Designing a nanobody against magnesium-dependent phosphatase-1

The target is magnesium-dependent phosphatase-1 from the PVC group: MSRRIIFLDIDGVLNHWSSPPAPLYFPCDPANVACFNRLVATAGAEIVVSSDWRNIMSWERLCTILVQHGVSGEFVGKTPSLDREGPFDRRPIRGHEVDLWLKEERFEGEFVILDDRGDLEPHGHRLVRTDPEVGLVEADVQRAMQLLGGATDERNNVVDSPLLQNVRDDDL

The starting nanobody, numbered sequentially along its chain, is: QVQLVESGGGLVQPRGSLRLSCAASGFTGRIKRMSWYRQAPGKEREMVSTIYYAIPYANYSDSVKGRFTISRDNAKNTVYLHMNSLKPEDTAVYYCNADLTDDYPWGQGTQVTVSS

The two are predicted to dock like this:
Amino acid sequence: MSRRIIFLDIDGVLNHWSSPPAPLYFPCDPANVACFNRLVATAGAEIVVSSDWRNIMSWERLCTILVQHGVSGEFVGKTPSLDREGPFDRRPIRGHEVDLWLKEERFEGEFVILDDRGDLEPHGHRLVRTDPEVGLVEADVQRAMQLLGGATDERNNVVDSPLLQNVRDDDL
Amino acid sequence: QVQLVESGGGLVQPRGSLRLSCAASGFTGRIKRMSWYRQAPGKEREMVSTIYYAIPYANYSDSVKGRFTISRDNAKNTVYLHMNSLKPEDTAVYYCNADLTDDYPWGQGTQVTVSS
Repeated sequence: MSRRIIFLDIDGVLNHWSSPPAPLYFPCDPANVACFNRLVATAGAEIVVSSDWRNIMSWERLCTILVQHGVSGEFVGKTPSLDREGPFDRRPIRGHEVDLWLKEERFEGEFVILDDRGDLEPHGHRLVRTDPEVGLVEADVQRAMQLLGGATDERNNVVDSPLLQNVRDDDL
Repeated sequence: QVQLVESGGGLVQPRGSLRLSCAASGFTGRIKRMSWYRQAPGKEREMVSTIYYAIPYANYSDSVKGRFTISRDNAKNTVYLHMNSLKPEDTAVYYCNADLTDDYPWGQGTQVTVSS
């Protein structure tokens, strides 16, 4: 089985900007985290953090905060940070940071990007764009699973059955 | 159109104070970060201070730590740079830059001149 990577943004994915103001000092919404944990478990994916949070605190503290807020899965690293080239450079860089990680790690598996940003060149076709007003929801999980190649884990081929799609919400 | 408008620059004596403002308008979505940069004559543009919106965190270049404070007013989509204990070497054009999720606009700049 090839490895599966989720490139994880946090703001607008594991939290959201709905009314009232989100508790920014406790930066994860339980419903968004539940969706994410279901995706990680179902896909058998590893986590690479692409959020600005990776530039604000140590890796160890970042992982600790995410675990304390219920995020599960294997954190395998963070994307490198790229600088803008000049004082008026308005180009998006998040997709190039992902690209650099893929190249430096020589990654050959499947991946998906969870982000509320719209331009993730050169990997825009791997983007599951969340609505930052609500964060990661079940529809996003389904799109992410489709990009990752569906549930191909140890549960066997029965997971692809249409009948499992109607079982219940808390399974997927 | 997306706009960042800086204001509050001017001429000030050494050890004086100024407050710069940067107001963002004409965008959709949310502000993820606001930054102040400056460029002195003959020098490269340098970061002065950055404030993040999701976590209450701000950083500063070493040359301004303890003298400058960045703050924000979310209702007005505005950040402030409170500049104290100003020195002649703080003379520069000060620029605002923002991460607005899908756009990274710059303001036109505001001149700060500290007399020598």

All structures and binding effects here are predicted from computer-modelled interfaces, not measured.

Does P56G+Y104N render the binder less effective at binding the target? Yes, it is predicted to be far less effective. In the starting design, Pro56 in CDR2 rests against the target's Tyr25, while Tyr104 in CDR3 lies along the target's Arg84, Arg90 and Pro92 and hydrogen-bonds to its Arg117. The variant cannot be placed reliably on the target. Glycine loosens a loop and asparagine removes a broad aromatic face, so either mutation could be responsible. The starting sequence remains the working design.

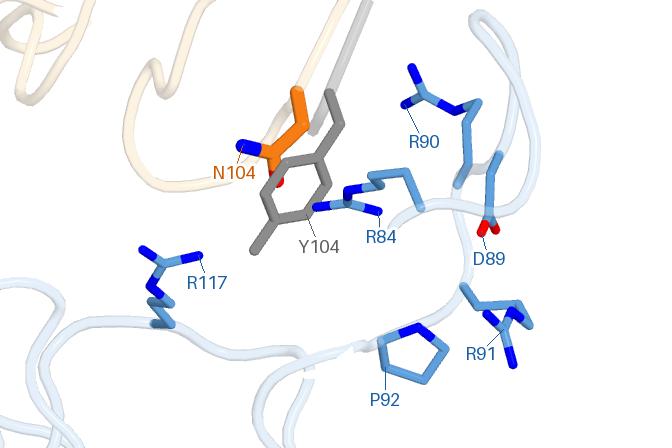
Y104N beside the target's Arg84, Arg90, Pro92 and Arg117, with the old side chain gray, the new one orange and target residues blue. Only one of the repeated predictions is pictured each time, with dashes for its possible hydrogen bonds; the text counts only contacts that most of the models share.

Is the interaction with the target likely to be reinforced by Y57R+P105S? No, it is predicted to be severely undermined. Tyr57 in CDR2 leans on the target's Ile56, and Pro105 in CDR3 only grazes the target's Arg90. Again no dependable binding arrangement emerges. A charged arginine may suit the hydrophobic isoleucine poorly, or the proline may be needed to shape CDR3. Neither mutation is kept.

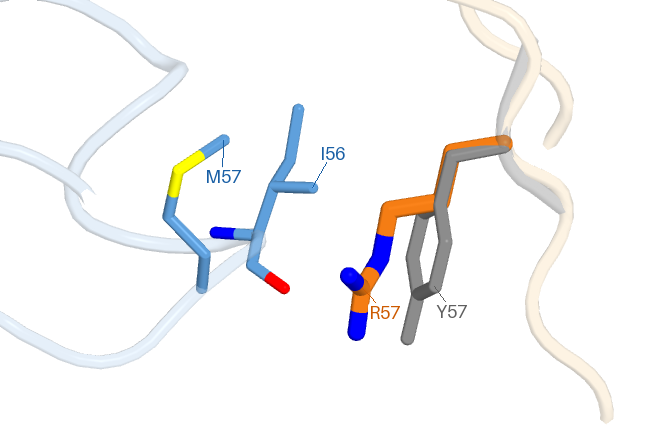
Y57R near the target's Ile56 and Met57, with the variant laid onto the earlier design's pose.

Does D103L+Y104W cost us anything in binding to the target? Yes, predicted binding is lost, and the pair is dropped. Asp103 in CDR3 forms a salt bridge with the target's Arg90, whereas leucine finds no lasting partner. Tryptophan at 104 retains only the contact with the target's Arg84, giving up Arg90, Pro92 and the hydrogen bond to Arg117. A larger ring evidently need not cover more of this arginine-rich surface.

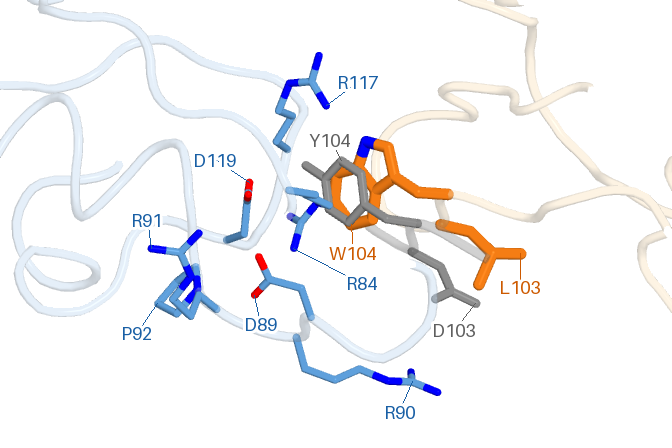
D103L+Y104W among the target's Arg84, Arg90, Pro92 and Arg117.

Is the R30S+I55V variant worth pursuing for binding? No, it is predicted to bind far worse. Ser30 in CDR1 still meets the target's Trp17, as arginine does, and Val55 in CDR2 still meets the target's Trp53, as isoleucine does. Both side chains are smaller, but the contacts do not explain so large a decline. The working design is unchanged.

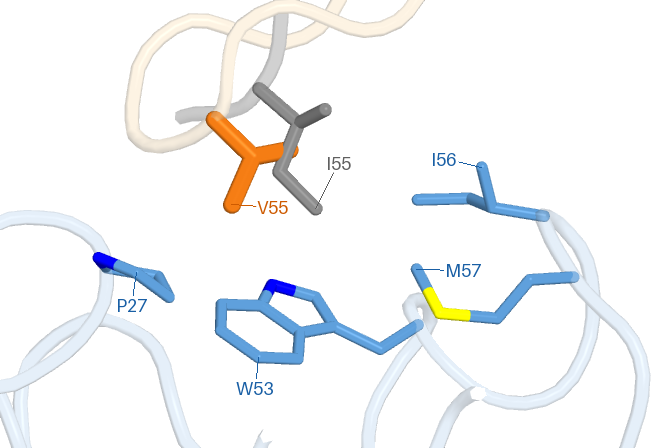
I55V beside the target's Pro27, Trp53 and Ile56.

Does R33N+Y53W give this binder better affinity for the target than the working design has? Yes, better predicted affinity. Arg33 in CDR1 sits close to the target's Arg84, putting two positive charges together. The neutral asparagine avoids that pairing and lightly touches the target's Asp52. Position 53 in CDR2 has no persistent contact as either tyrosine or tryptophan. Relief of repulsion is a plausible explanation, though this step cannot separate the two mutations. Both enter the working design.

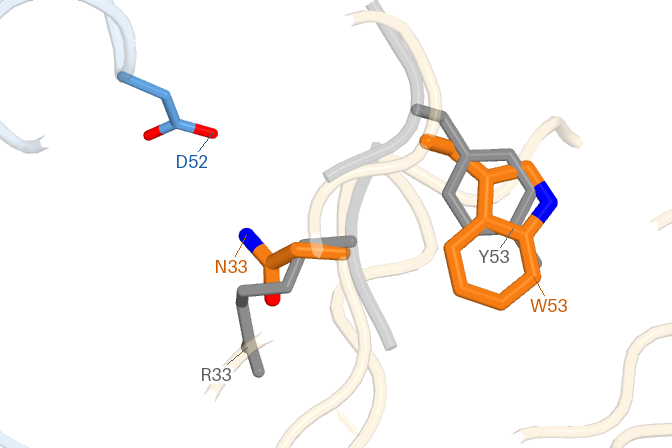
R33N+Y53W, shown with the target's Asp52.

Does Y57D+D103Q make the binder less effective against the target? Yes, less effective in the prediction. Asp57 keeps the tyrosine's contact with the target's Ile56, reaches Met57 and forms a salt bridge with Arg61. Gln103, however, loses the bridge to the target's Arg90, and the neighbouring binder residue Tyr104 slips away from the target's Arg84 and Pro92. The new charge pair in CDR2 apparently fails to make up for a looser CDR3, so the variant is set aside.

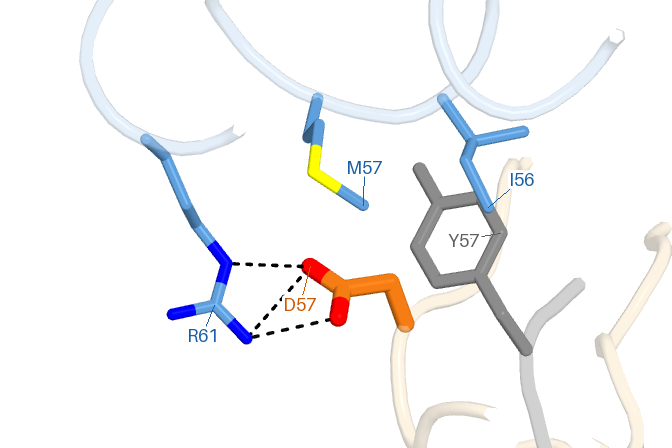
Y57D beside the target's Ile56, Met57 and Arg61.

Is the interaction likely to be reinforced by Y52L+I55V? Yes, the model suggests it is. In CDR2, Tyr52 touches the target's Asp52 and Ile56, while leucine there touches Trp53 and Ile56, a more hydrophobic pair on the same helical stretch. Val55 keeps the target's Trp53 and trades Ile56 for Pro27. The binder also shifts, bringing its Thr50 against the target's Ile56. Smaller aliphatic side chains may let this loop settle more comfortably. I55V also appears in the much poorer R30S variant, so either its partner mutation or the surrounding sequence matters. Both mutations are carried forward.

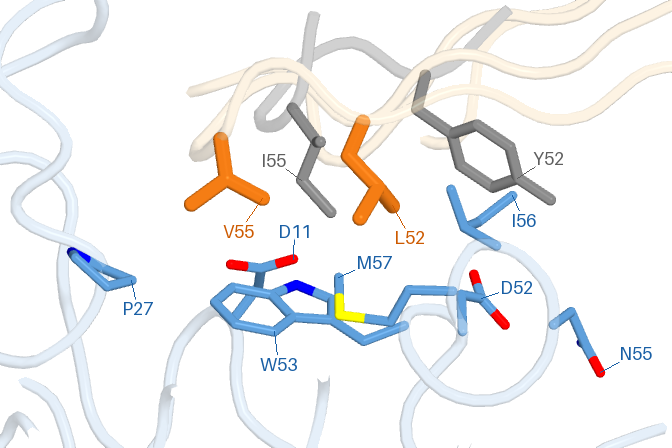
Y52L+I55V against the target's Pro27, Asp52, Trp53 and Ile56.

Does D99W cost us anything in binding? Yes, the predicted loss is large. Asp99 in CDR3 lies near the target's similarly charged Asp52, but also forms a salt bridge with its Arg117. Tryptophan lies against the target's Arg84 and Arg117 without that charge pairing, and the binder's Tyr104 loses its hydrogen bond to Arg117. Since this is a lone mutation, the loss belongs to it: the polar network around Arg117 seems to be worth more than removing the nearby repulsion. Asp99 stays.

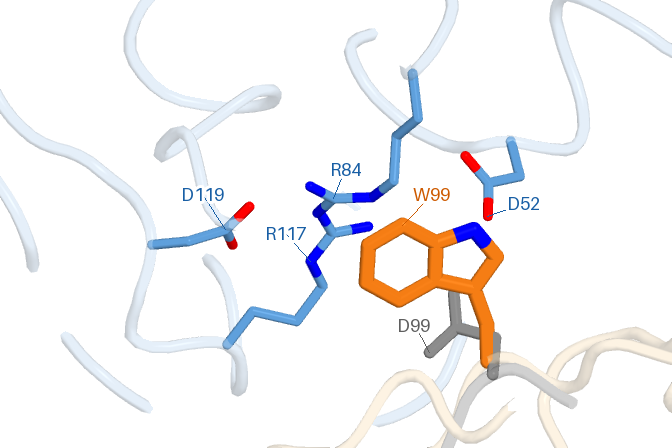
D99W among the target's Asp52, Arg84 and Arg117.

Is the D102E+Y104D variant worth pursuing? Not for binding, which is predicted to be about the same. Glu102 in CDR3 preserves the aspartate's salt bridge with the target's Arg129, but loses its contact with Arg117 and its hydrogen bond to the Gly118 backbone. Asp104 gives up the tyrosine's contact with the target's Arg84, yet forms a salt bridge with Arg117 and a backbone hydrogen bond with Arg90. Among these arginines, a negative charge may compensate for a missing ring. The working design keeps Asp102 and Tyr104.

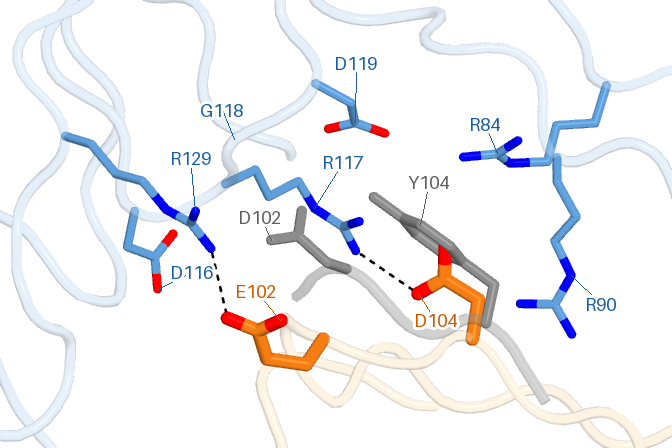
D102E+Y104D with the target's Arg90, Arg117, Gly118 and Arg129.

Does A54R give better affinity than the working design has? Yes, the computed affinity is better. Ala54 in CDR2 only brushes the target's Asp11, Asn15 and Trp53. Arginine extends along the target's Asp11, His16 and Trp17 and hydrogen-bonds to the His16 backbone. The binder's Val55 and Pro56 also gain contact with the target's Phe26, although a few other contacts lapse. A long side chain with a hydrogen-bond donor at its tip appears to fill space that alanine leaves unused. A54R joins the working design.

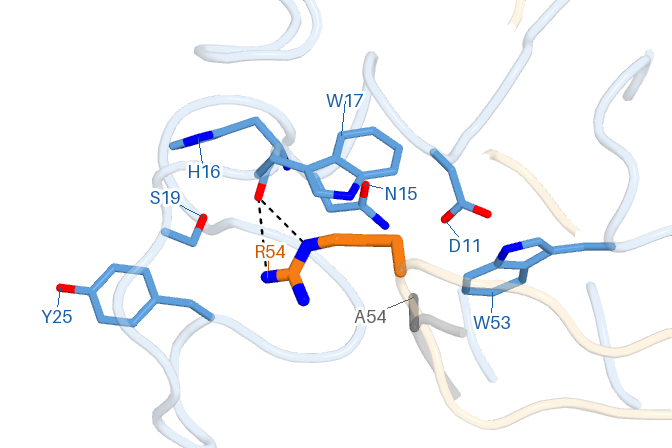
A54R beside the target's Asp11, Asn15, His16 and Trp17.

Does Y57G+Y104H render the binder less effective? Yes, it is expected to be much less effective. Tyr57 now covers the target's Pro27, Trp53 and Met57, while glycine only skims Ile56. His104 touches and hydrogen-bonds to the target's Arg84, but loses the tyrosine's contacts with Arg90, Arg91, Pro92 and Arg117. The binder's Arg54 also parts from the target's Asp11 and His16. Thinning two separate patches at once probably accounts for the size of the drop, and both tyrosines are retained.

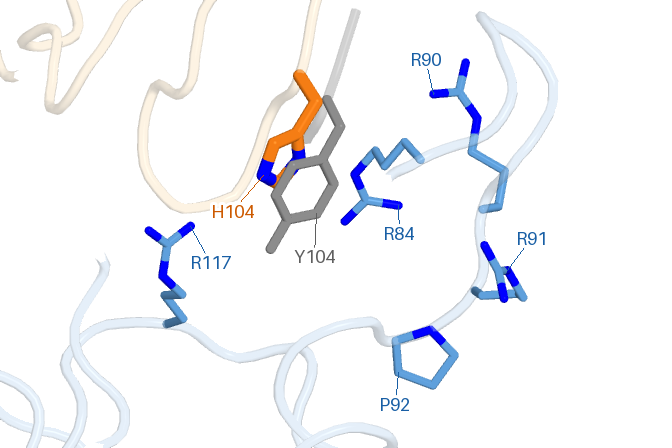
Y104H near the target's Arg84, Arg90, Arg91, Pro92 and Arg117.

Is the interaction likely to be reinforced by T50D+N59A? No, it is predicted to be undermined. Both CDR2 positions touch the target's Ile56 before and after, but Ala59 cannot make the asparagine's hydrogen bond to the backbone of the target's Asn55. Asp50 also sets a charge against a hydrophobic side chain. Either could explain the decline, and the pair is discarded.

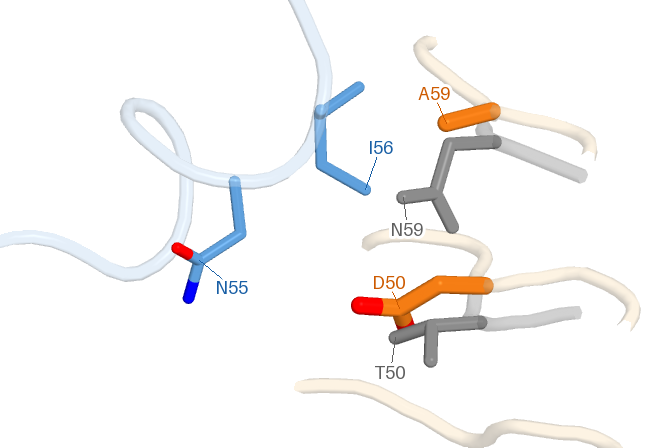
T50D+N59A beside the target's Asn55 and Ile56.

Does A58P+Y104N cost us anything in binding? Yes, modelled binding falls. Position 58 in CDR2 makes only glancing contact with the target's Ile56 as alanine or proline, though the binder's adjacent Tyr57 loses the target's Pro27. Asn104, like histidine, touches and hydrogen-bonds to the target's Arg84 alone, leaving the Arg90 to Pro92 stretch and Arg117. That shrunken footprint is a likely cause, but the proline may contribute. The working design stands.

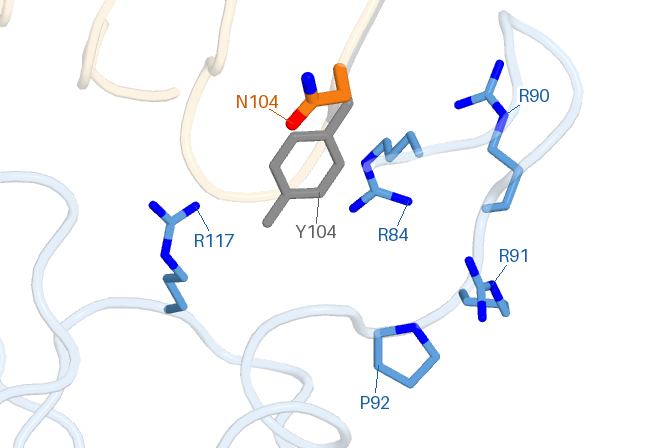
Y104N with the target's Arg84, Arg90, Arg91, Pro92 and Arg117.

Is the R54G+A58T variant worth pursuing for binding? No, it is expected to bind worse. Gly54 forfeits the arginine's contacts with the target's Asp11 and His16, including the backbone hydrogen bond, and merely grazes Trp17 and Pro23. Thr58 stays as peripheral as alanine. Together with the A54R step, this suggests that position 54 benefits from reach. Neither mutation is adopted.

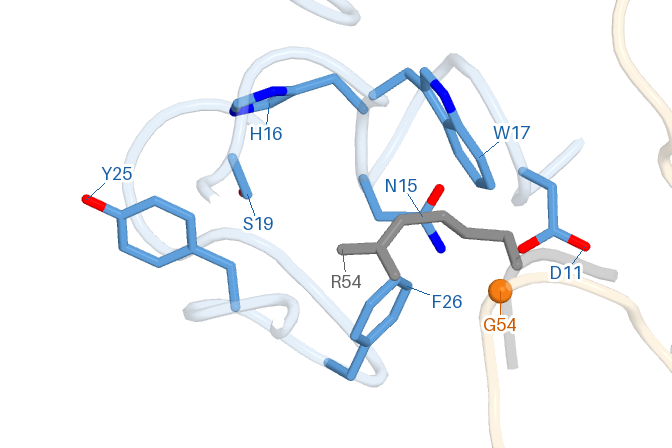
R54G near the target's Asp11, His16 and Trp17.

Does L52Y+Y104F give better affinity than the working design has? No, far poorer predicted affinity. Restoring Tyr52 exchanges the target's Trp53 for its Asp52. Phe104 lacks the hydroxyl that can bond to the target's Arg117, and touches only Arg84. In CDR1, Lys32 also loses its salt bridge with the target's Asp9, and Asn33 its hydrogen bond with the target's Asp52. The disturbance spans all three binding loops and cannot be assigned to one mutation, so both are left out.

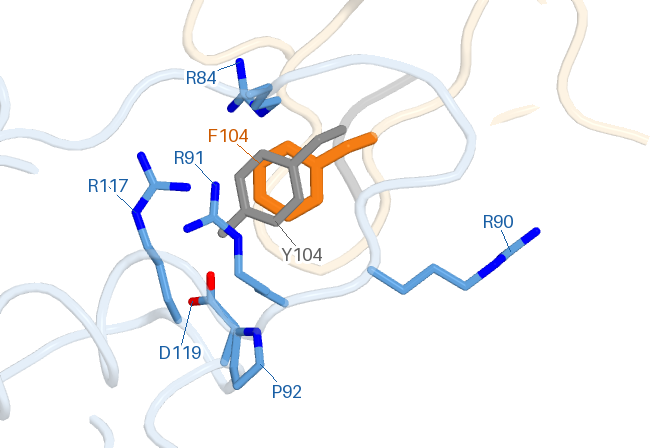
Y104F among the target's Arg84, Arg90, Arg91, Pro92 and Arg117.

The best design overall carries R33N+Y52L+Y53W+A54R+I55V. It has a confidently modelled interface and is predicted to bind far better than the starting nanobody. Its sequence is: QVQLVESGGGLVQPRGSLRLSCAASGFTGRIKNMSWYRQAPGKEREMVSTILWRVPYANYSDSVKGRFTISRDNAKNTVYLHMNSLKPEDTAVYYCNADLTDDYPWGQGTQVTVSS

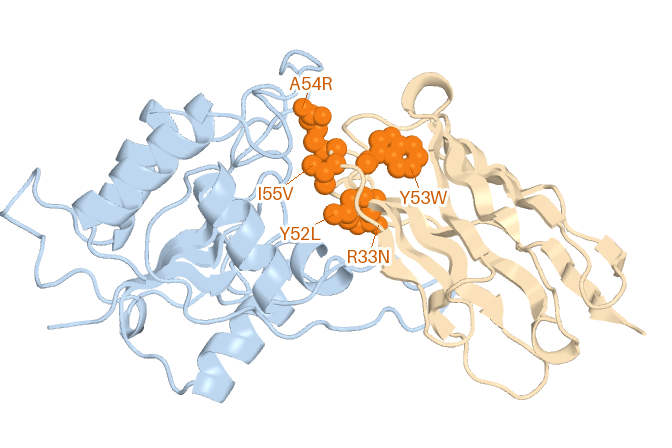
The whole final complex, with the target pale blue, the binder pale orange and the side chains that differ from the start as orange spheres.

The predictions favor an acidic CDR3 facing the target's arginines: Asp99 with Arg117, Asp102 with Arg129, and Asp103 with Arg90. At binder position 104 they favor tyrosine, which spans the target's Arg84 and Arg90 to Pro92 while bonding to Arg117. The only replacement seen in a variant that holds level is aspartate, which also engages Arg117, although every replacement comes with a second mutation. In CDR1, the favored design has Lys32 pairing with the target's Asp9 and Asp116, a neutral Asn33 bonding to its Asp52, and Arg30 meeting its Trp17 and Glu133.

In CDR2, the predictions favor compact hydrophobic Leu52 and Val55, along with aromatic Tyr57, over the patch formed by the target's Phe26, Pro27, Trp53, Ile56 and Met57. They also favor a long Arg54 and a polar Asn59, which reach the target's backbone at His16 and Asn55 respectively. They argue most directly against replacing Asp99 with a bulky neutral ring. More tentatively, they argue against a positive charge at 33, an uncharged residue at 103, glycine at 54, 56 or 57, and any change at 104 that lets go of the target's Arg117.